# Substitutions in a minibinder against a Bacillota acetyltransferase

The target is an acetyltransferase from Bacillota.

Target sequence: MQLKPYEDKYKNQVIALILYLQNYDNKVDLSLEEQPDMNAIPRYYFETGGNFWIVVNDEDLVVGTIGFLVKGKTGVLKKFFVHPDYRGRDKGVSTPLYDKLIETAKEKELDAIVLDTPANCHAAHRFYEKKGFVRIEKDDLPVQYDYPDRDSLLFLLEL

Starting binder: MKTAKELQIEYLQLVLKFLSKVKDPEEREAYAEKFYKWYKIMKRKGTVEESEKIIEKLKEEIRKYEQ

A model of the two together, with the target as the first chain:
């Protein structure tokens, strides 16, 4: 397994993984047209001060993603998805991705990380709560950011 | 019996399974690009008949690869 920044040579694998997981695993009928960042990850994530990391296996297959936006002193965790065959078995995918985002946020001296996640994604809620995130309301957000509001919950981690 | 939406989800599941089996990274990315283009057609048409046709084309590609 290798954690590394996204490169455009993985674009179509990343798109396929995220679309499947959004439509099948998570809840909502999200189209690629509703997510213009997916076709322009360098522009939306890297050129704005963030990052987008992937995990590839020994065959260079994309098995995990995490996106990171920076807005002032707040980081935004986005697009955190793990291939179904690489979850819940100590595969070393989700934790390295998460830790890389947190490490980078601390190196940038950010004050907090925020995220949105659908209310029906109970495993995601447990993961974030174990990491110290707390549920917040929209009025508690330190910054405004765009997310599909399909019955989403907001979480915050102070750094 | 299956709706067009259920077939679209089945298609994406088959794509992910197949991409896990393609060992050459450049070949895998080429397949992913082709199958993403077919997915867009499937979504745009939105019919059971077109979705079934595209799923069969995917299954033919898988069979060809496994030979």
């Amino acid at each position: 397994m290798q954690l590394k920044p996204y490169e455009d040579k993985y674009k179509n694998q990343v798109i396929a993984l995220i679309l499947y997981l959004q439509n099948y695993d998570n809840k909502v009928d999200l189209s690629l047209e509703e997510q213009p960042d997916m076709n322009a990850i360098p522009r939306y994530y890297f050129e704005t001060g963030g990052n987008f990391w992937i995990v590839v296996n020994d065959e260079d297959l994309v098995v995990g993603t995490i996106g990171f936006l920076v807005k002032g002193k707040t980081g935004v965790l986005k697009k955190f998805f793990v291939h179904p065959d690489y979850r819940g078995r100590d595969k070393g995918v989700s934790t390295p991705l998460y830790d890389k985002l947190i490490e980078t946020a601390k190196e940038k001296e950010l004050d907090a990380i925020v995220l949105d996640t659908p209310a029906n994604c109970h495993a995601a809620h447990r993961f974030y709560e174990k990491k110290g995130f707390v549920r917040i309301e929209k009025d508690d957000l330190p910054v405004q950011y765009d997310y599909p509001d399909r019955d989403s919950l907001l979480f915050l981690l102070e750094l | 019996m299956k709706t067009a939406k259920e077939l679209q989800i089945e298609y994406l599941q088959l794509v992910l399974k197949f991409l896990s089996k393609v060992k050459d990274p450049e070949e895998r990315e080429a397949y992913a690009e082709k199958f993403y283009k077919w997915y867009k057609i499937m979504k745009r048409k939105g019919t059971v008949e077109e979705s079934e046709k595209i799923i069969e084309k995917l299954k033919e590609e898988i069979r060809k690869y496994e030979q």

All structures and outcomes here are computed predictions, not measurements.

## Trial 1: Gln13→Tyr

Q: Only variants with better predicted binding make the cut. Does Gln13→Tyr qualify?

A: It qualifies; predicted binding goes up. Both side chains reach from the binder's first helix to target Tyr20, and an aromatic ring probably makes the better partner for it. Tyr13 joins the parent sequence.

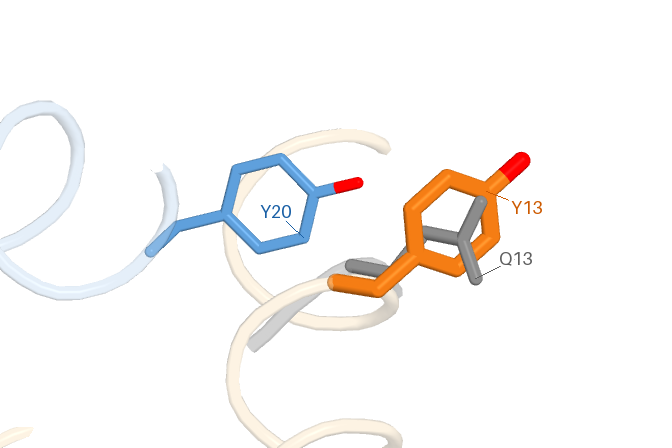
Gln13→Tyr beside target Tyr20, with the old side chain gray, the new one orange and target residues blue. In every panel, a dashed line is a polar contact in that particular model; the text counts only contacts that most of the models share.

## Trial 2: Glu29→Tyr

Q: Is Glu29→Tyr expected to keep, gain or lose binding?

A: It is likely to lose a great deal. From the binder's second helix, Glu29 hydrogen-bonds to the backbone of target Asn12 and Gln13 and to the Asn12 side chain. Tyrosine gives these up, touching target Lys9 and bonding to Asp60 instead, apparently a poor trade.

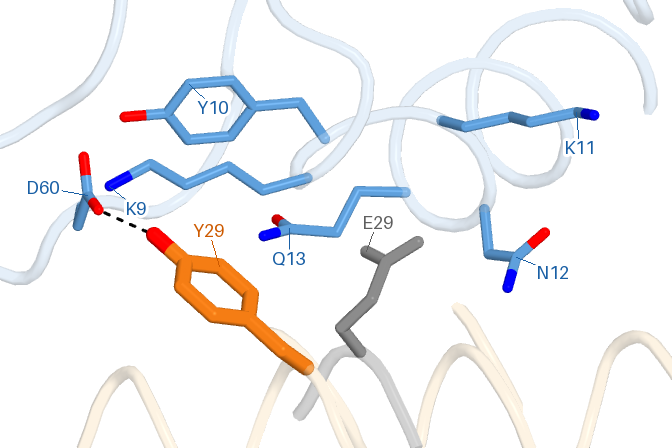
Glu29→Tyr with target Lys9 through Gln13 and Asp60.

## Trial 3: Lys5→Trp

Q: Would Lys5→Trp make the binder better?

A: Probably not; it looks worse. Lys5, early in the first helix, rests against target Asp29. Tryptophan keeps that contact, touches target Lys27 and hydrogen-bonds to Asn23. Those gains don't explain the decline, though losing a positive charge beside Asp29 might.

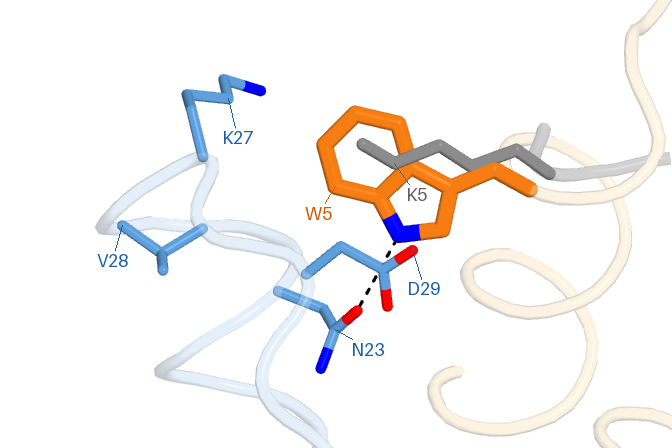
Lys5→Trp with target Asn23, Lys27, Val28 and Asp29.

## Trial 4: Ser20→Pro

Q: Is Ser20→Pro likely to make the binder stickier?

A: No, likely far less sticky. Ser20 only grazes target Glu59, Leu61 and His83. Proline settles against Leu61, but it lacks a backbone NH and may distort the first helix. Binder Glu29 also loses touch with target Tyr10.

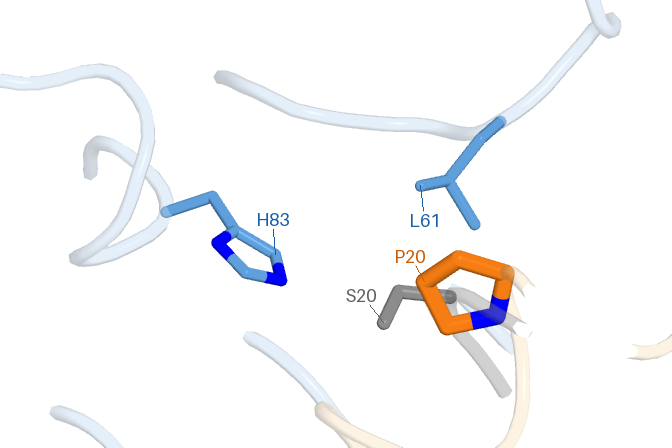
Ser20→Pro near target Leu61 and His83.

## Trial 5: Tyr36→Leu

Q: Is predicted binding better after Tyr36→Leu, or not?

A: Better, yes, by a wide margin. On the second helix, Tyr36 lies against target Ile15, Leu19 and Leu32. Leucine keeps Ile15 and otherwise turns to Asn12 and Ala16. The smaller, nonpolar side chain may sit more snugly against this target helix. Leu36 is carried forward.

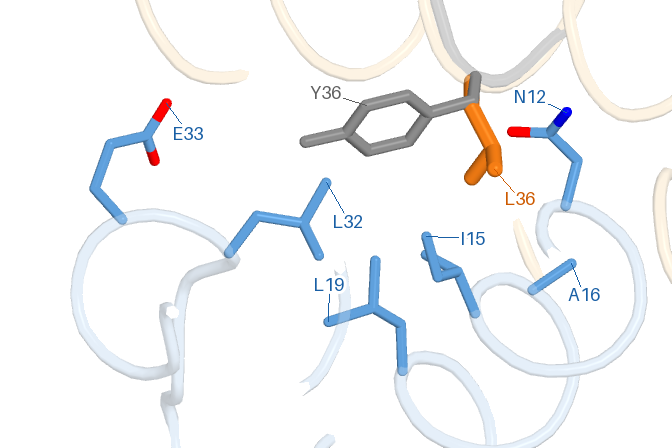
Tyr36→Leu with target Asn12, Ile15, Ala16, Leu19, Leu32 and Glu33.

## Trial 6: Lys5→Trp

Q: With Leu36 in place, does Lys5→Trp qualify as a predicted improvement?

A: It doesn't; predicted binding drops sharply. In this parent sequence, Lys5 already hydrogen-bonds to target Asn23 and forms a salt bridge with Asp29. Tryptophan keeps the hydrogen bond and adds target Lys27, but cannot supply the charge, which again seems to matter.

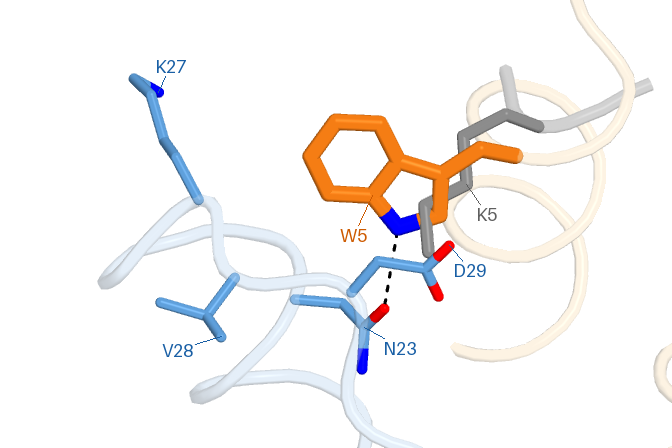
Lys5→Trp beside target Asn23, Lys27, Val28 and Asp29.

## Trial 7: Glu29→Gln

Q: Should we expect Glu29→Gln to keep, gain or lose binding?

A: Expect a large loss. Glu29 now bonds to the backbone of target Lys11, Asn12 and Gln13, while glutamine bonds only to that of Lys9. The side chains are nearly the same shape, so the site probably wants a charged carboxylate accepting hydrogen bonds through both oxygens.

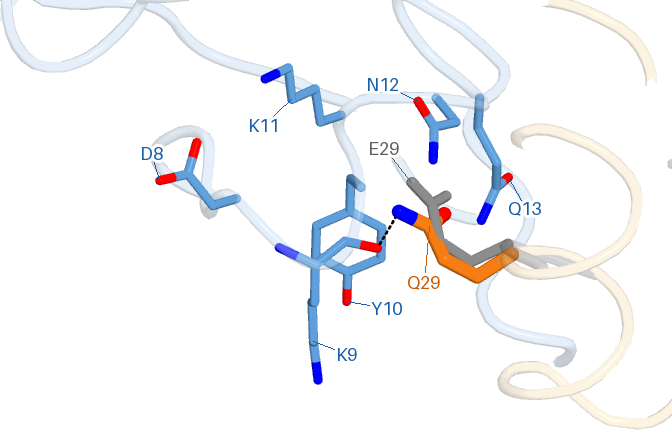
Glu29→Gln with target Asp8 through Gln13.

## Trial 8: Arg28→Ser

Q: Would Arg28→Ser improve the binder?

A: Probably not; it looks much worse. Arg28 extends from the second helix, lying against target Gln13 and Leu61 and hydrogen-bonding to the loop backbone at Glu59 and Asp60. Serine, presumably too short, holds no lasting contact.

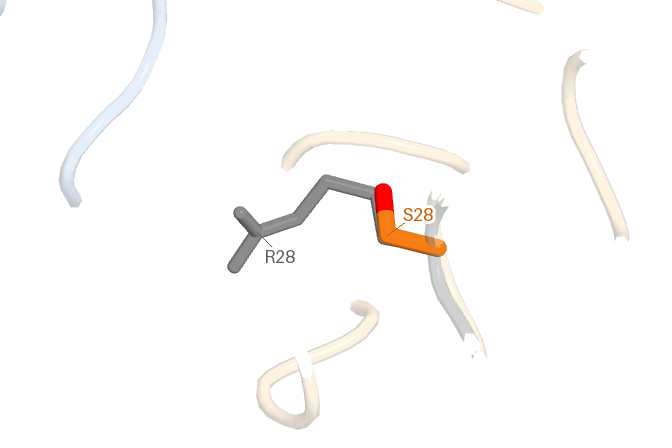
Arg28→Ser, with the old binder laid onto the new pose and no target residue close enough to draw.

## Trial 9: Arg28→Gln, Glu29→Lys and Leu36→Met

Q: Are Arg28→Gln, Glu29→Lys and Leu36→Met together likely to make the binder stickier?

A: No, likely much less sticky. Gln28 merely brushes target Gln13, and neither Lys29 nor Met36 engages steadily. The hydrogen bonds of Arg28 and Glu29 vanish along with Leu36's packing, so the blame can't be divided.

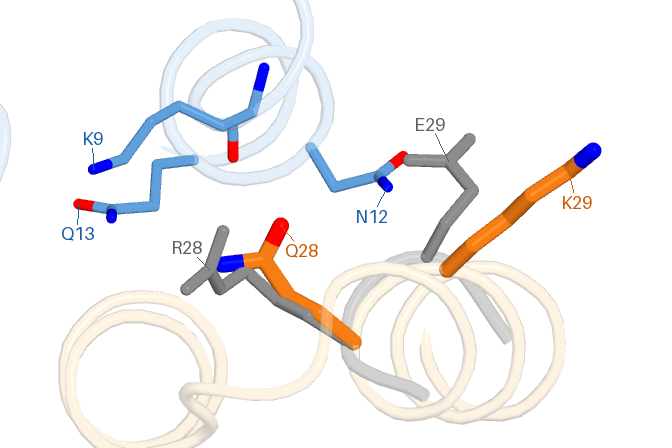
Glu29→Lys and Arg28→Gln near target Lys9, Asn12 and Gln13, with the old binder laid onto the new pose.

## Trial 10: Lys23→Arg

Q: Is modelled binding better after Lys23→Arg, or not?

A: Not better; about unchanged. Lys23, in the loop between the binder's helices, forms a salt bridge with target Glu59, which arginine hardly reaches. That pairing may contribute little. The parent sequence keeps lysine.

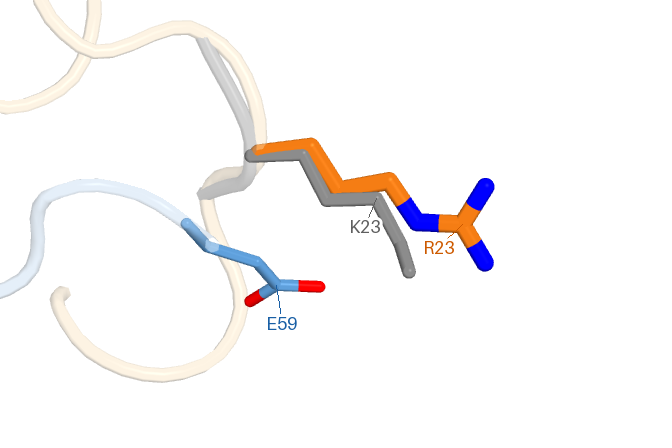
Lys23→Arg beside target Glu59.

## Trial 11: Leu36→Ala

Q: Does Leu36→Ala make the cut for better predicted binding?

A: It doesn't; predicted binding falls steeply. Alanine lets go of target Ile15 and Ala16 and only skims Asn12. With tyrosine also inferior to leucine, this position seems to want a medium-sized nonpolar group.

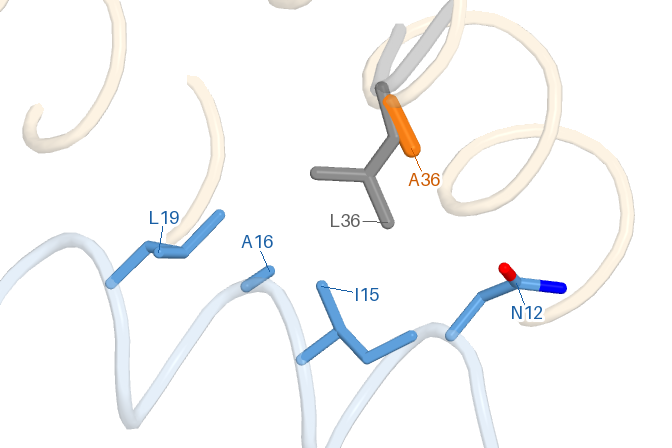
Leu36→Ala with target Asn12, Ile15, Ala16 and Leu19.

## Trial 12: Ile9→Val, Pro25→Met and Lys43→Arg

Q: Is the variant with Ile9→Val, Pro25→Met and Lys43→Arg expected to keep, gain or lose binding?

A: It is likely to gain. Val9, on the first helix, keeps isoleucine's contacts with target Asn23 and Tyr24. Met25, at the start of the second, adds target Lys9 and Tyr10 to proline's contact with Asp60. Arg43 preserves the salt bridge to target Asp29 and also meets Ser31.

Broader coverage may explain the gain, but no single substitution can be credited. All three enter the parent sequence.

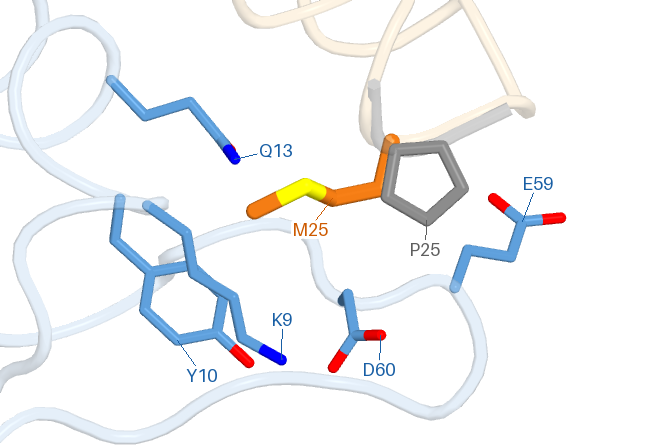
Pro25→Met with target Lys9, Tyr10, Gln13, Glu59 and Asp60.

## Trial 13: Leu12→Val, Arg28→Tyr and Glu29→Gln

Q: Would Leu12→Val, Arg28→Tyr and Glu29→Gln make the binder better?

A: Probably not; it looks far worse. The variant has no reliable placement on the target, so its contacts can't be read. It shortens Leu12, which lay against target Leu19, Tyr20 and Asn23, and replaces both Arg28 and Glu29. Glu29→Gln was already costly alone.

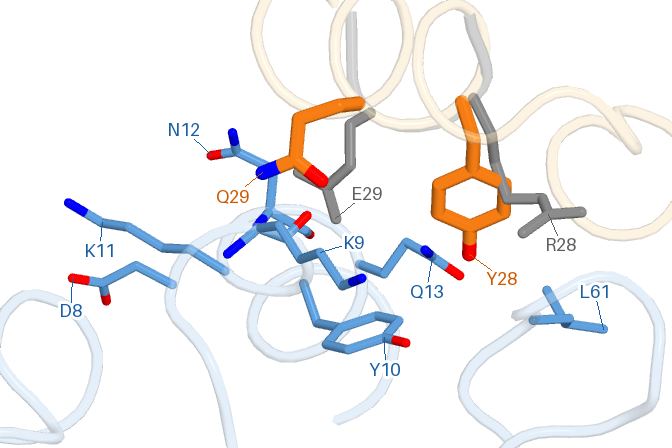
Glu29→Gln and Arg28→Tyr, laid onto the earlier design's pose, with target Asp8 through Gln13 and Leu61.

## Trial 14: Arg28→Tyr

Q: Is Arg28→Tyr alone likely to make the binder stickier?

A: No, likely far less sticky. This substitution is enough to leave the binding position uncertain. As with serine, the probable problem is losing arginine's long reach and its hydrogen bonds to the target's Glu59–Asp60 backbone. Bulk evidently doesn't replace them.

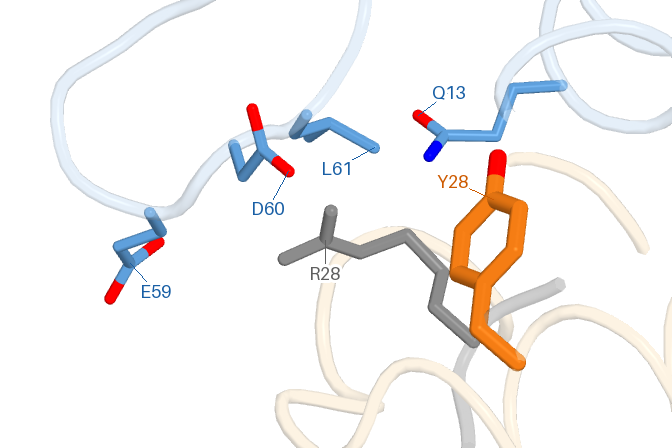
Arg28→Tyr with target Gln13, Glu59, Asp60 and Leu61.

## Trial 15: Glu29→Val

Q: Is computed binding better after Glu29→Val, or not?

A: No, it's much worse. Valine's side chain cannot hydrogen-bond to target Asn12 or Gln13 and only brushes Lys9. Binder Glu33 also slips off Asn12, as it did with the other replacements for Glu29, suggesting that the glutamate holds this stretch of helix against the target.

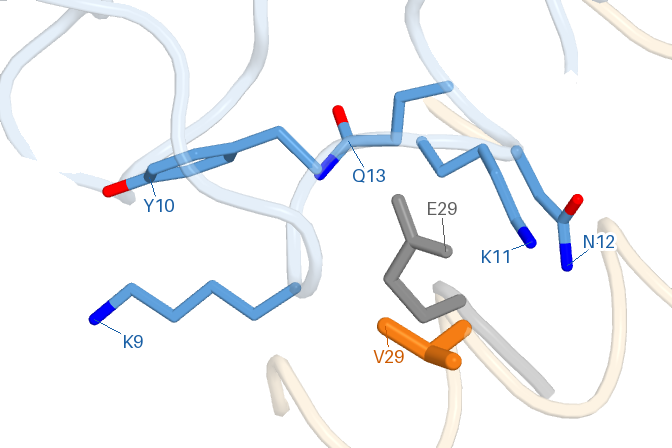
Glu29→Val with target Lys9 through Gln13.

## Trial 16: Arg28→Gln, Glu33→Asp and Tyr39→Leu

Q: Do Arg28→Gln, Glu33→Asp and Tyr39→Leu together qualify as a predicted improvement?

A: They don't; predicted binding goes far down. The binder adopts a different pose. Gln28 bonds to target Asn12 instead of the Glu59–Asp60 loop, Asp33 loses Asn12, and Leu39 moves from target Leu19 to Tyr20 and Tyr24. Losing Arg28 could be sufficient, leaving the other substitutions hard to judge.

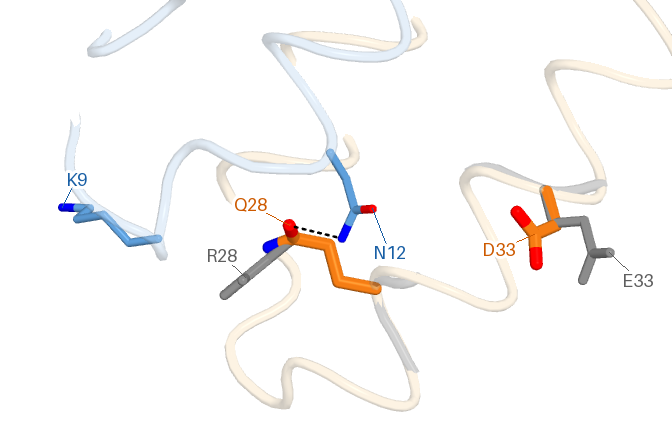
Arg28→Gln and Glu33→Asp near target Lys9 and Asn12, with the old binder laid onto the new pose.

## Trial 17: Leu16→Ile

Q: Is Leu16→Ile expected to keep, gain or lose binding?

A: It is likely to keep about the same binding. Both side chains reach from the first helix to target Leu17 and Tyr20, and isoleucine trades His83 and Pro84 for Ala16. Either nonpolar shape seems acceptable. Leu16 stays.

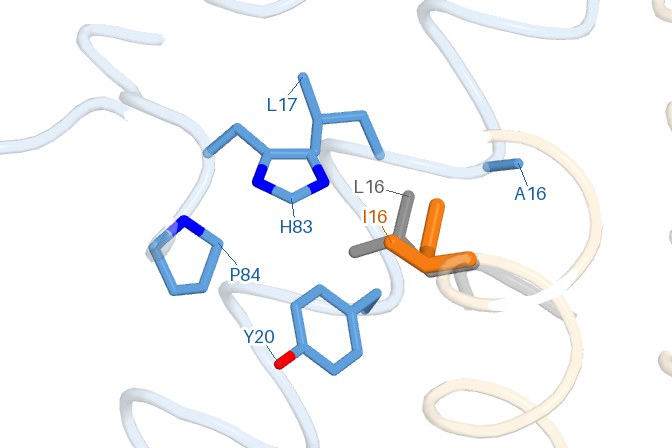
Leu16→Ile with target Ala16, Leu17, Tyr20, His83 and Pro84.

## Trial 18: Tyr13→Lys, Tyr39→Leu and Lys40→Arg

Q: Would Tyr13→Lys, Tyr39→Leu and Lys40→Arg make the binder better?

A: Probably not; it looks much worse. The pose shifts, and Lys13 leaves target Tyr20 for His83 and a salt bridge with Asp85. Leu39 swaps target Leu19 for Tyr20, while Arg40 bonds to Asn23 where lysine only grazed target Glu33. Binder Met25 and Glu29 both lose contacts. The new polar pairings apparently don't compensate, though no substitution can be singled out.

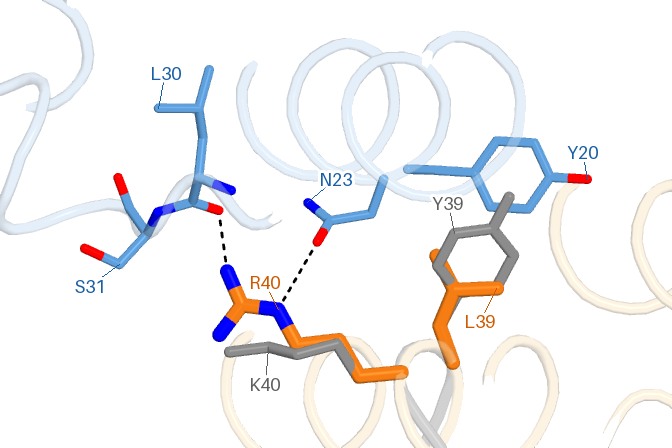
Lys40→Arg and Tyr39→Leu with target Tyr20, Asn23, Leu30 and Ser31, the old binder laid onto the new pose.

## The final design

The best design comes from trial 12 and carries Ile9→Val, Gln13→Tyr, Pro25→Met, Tyr36→Leu and Lys43→Arg. It is predicted to bind far better than the starting binder, with a confidently modelled interface.

Final sequence: MKTAKELQVEYLYLVLKFLSKVKDMEEREAYAEKFLKWYKIMRRKGTVEESEKIIEKLKEEIRKYEQ

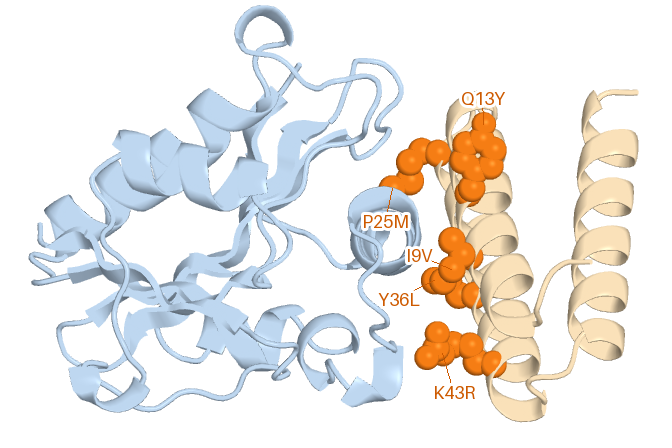
The final complex, with the target pale blue, the binder pale orange and side chains that differ from the start as orange spheres.

## What this target wants

The predictions favor keeping binder Arg28 and Glu29 above all. The long arginine bonds to the target's Glu59–Asp60 backbone, and the carboxylate to Asn12 and Gln13. Every variant replacing either fares far worse.

Along the target helix running through Asn12 and Tyr20, they favor well-sized hydrophobic or aromatic side chains: leucine at binder position 36, tyrosine at 13, and leucine or isoleucine at 16. Binder Leu12 and Tyr39 also cover this helix, though neither is tested alone.

Near target Asp29, they favor positive charge, with binder Lys5 and Arg43 both forming salt bridges. Val9, Met25 and Arg43 are supported only as a set, and binder position 23 accepts lysine or arginine.

They argue against tryptophan at binder position 5, proline at 20, alanine or tyrosine at 36, and combinations that gain new contacts while displacing the binder from its pose.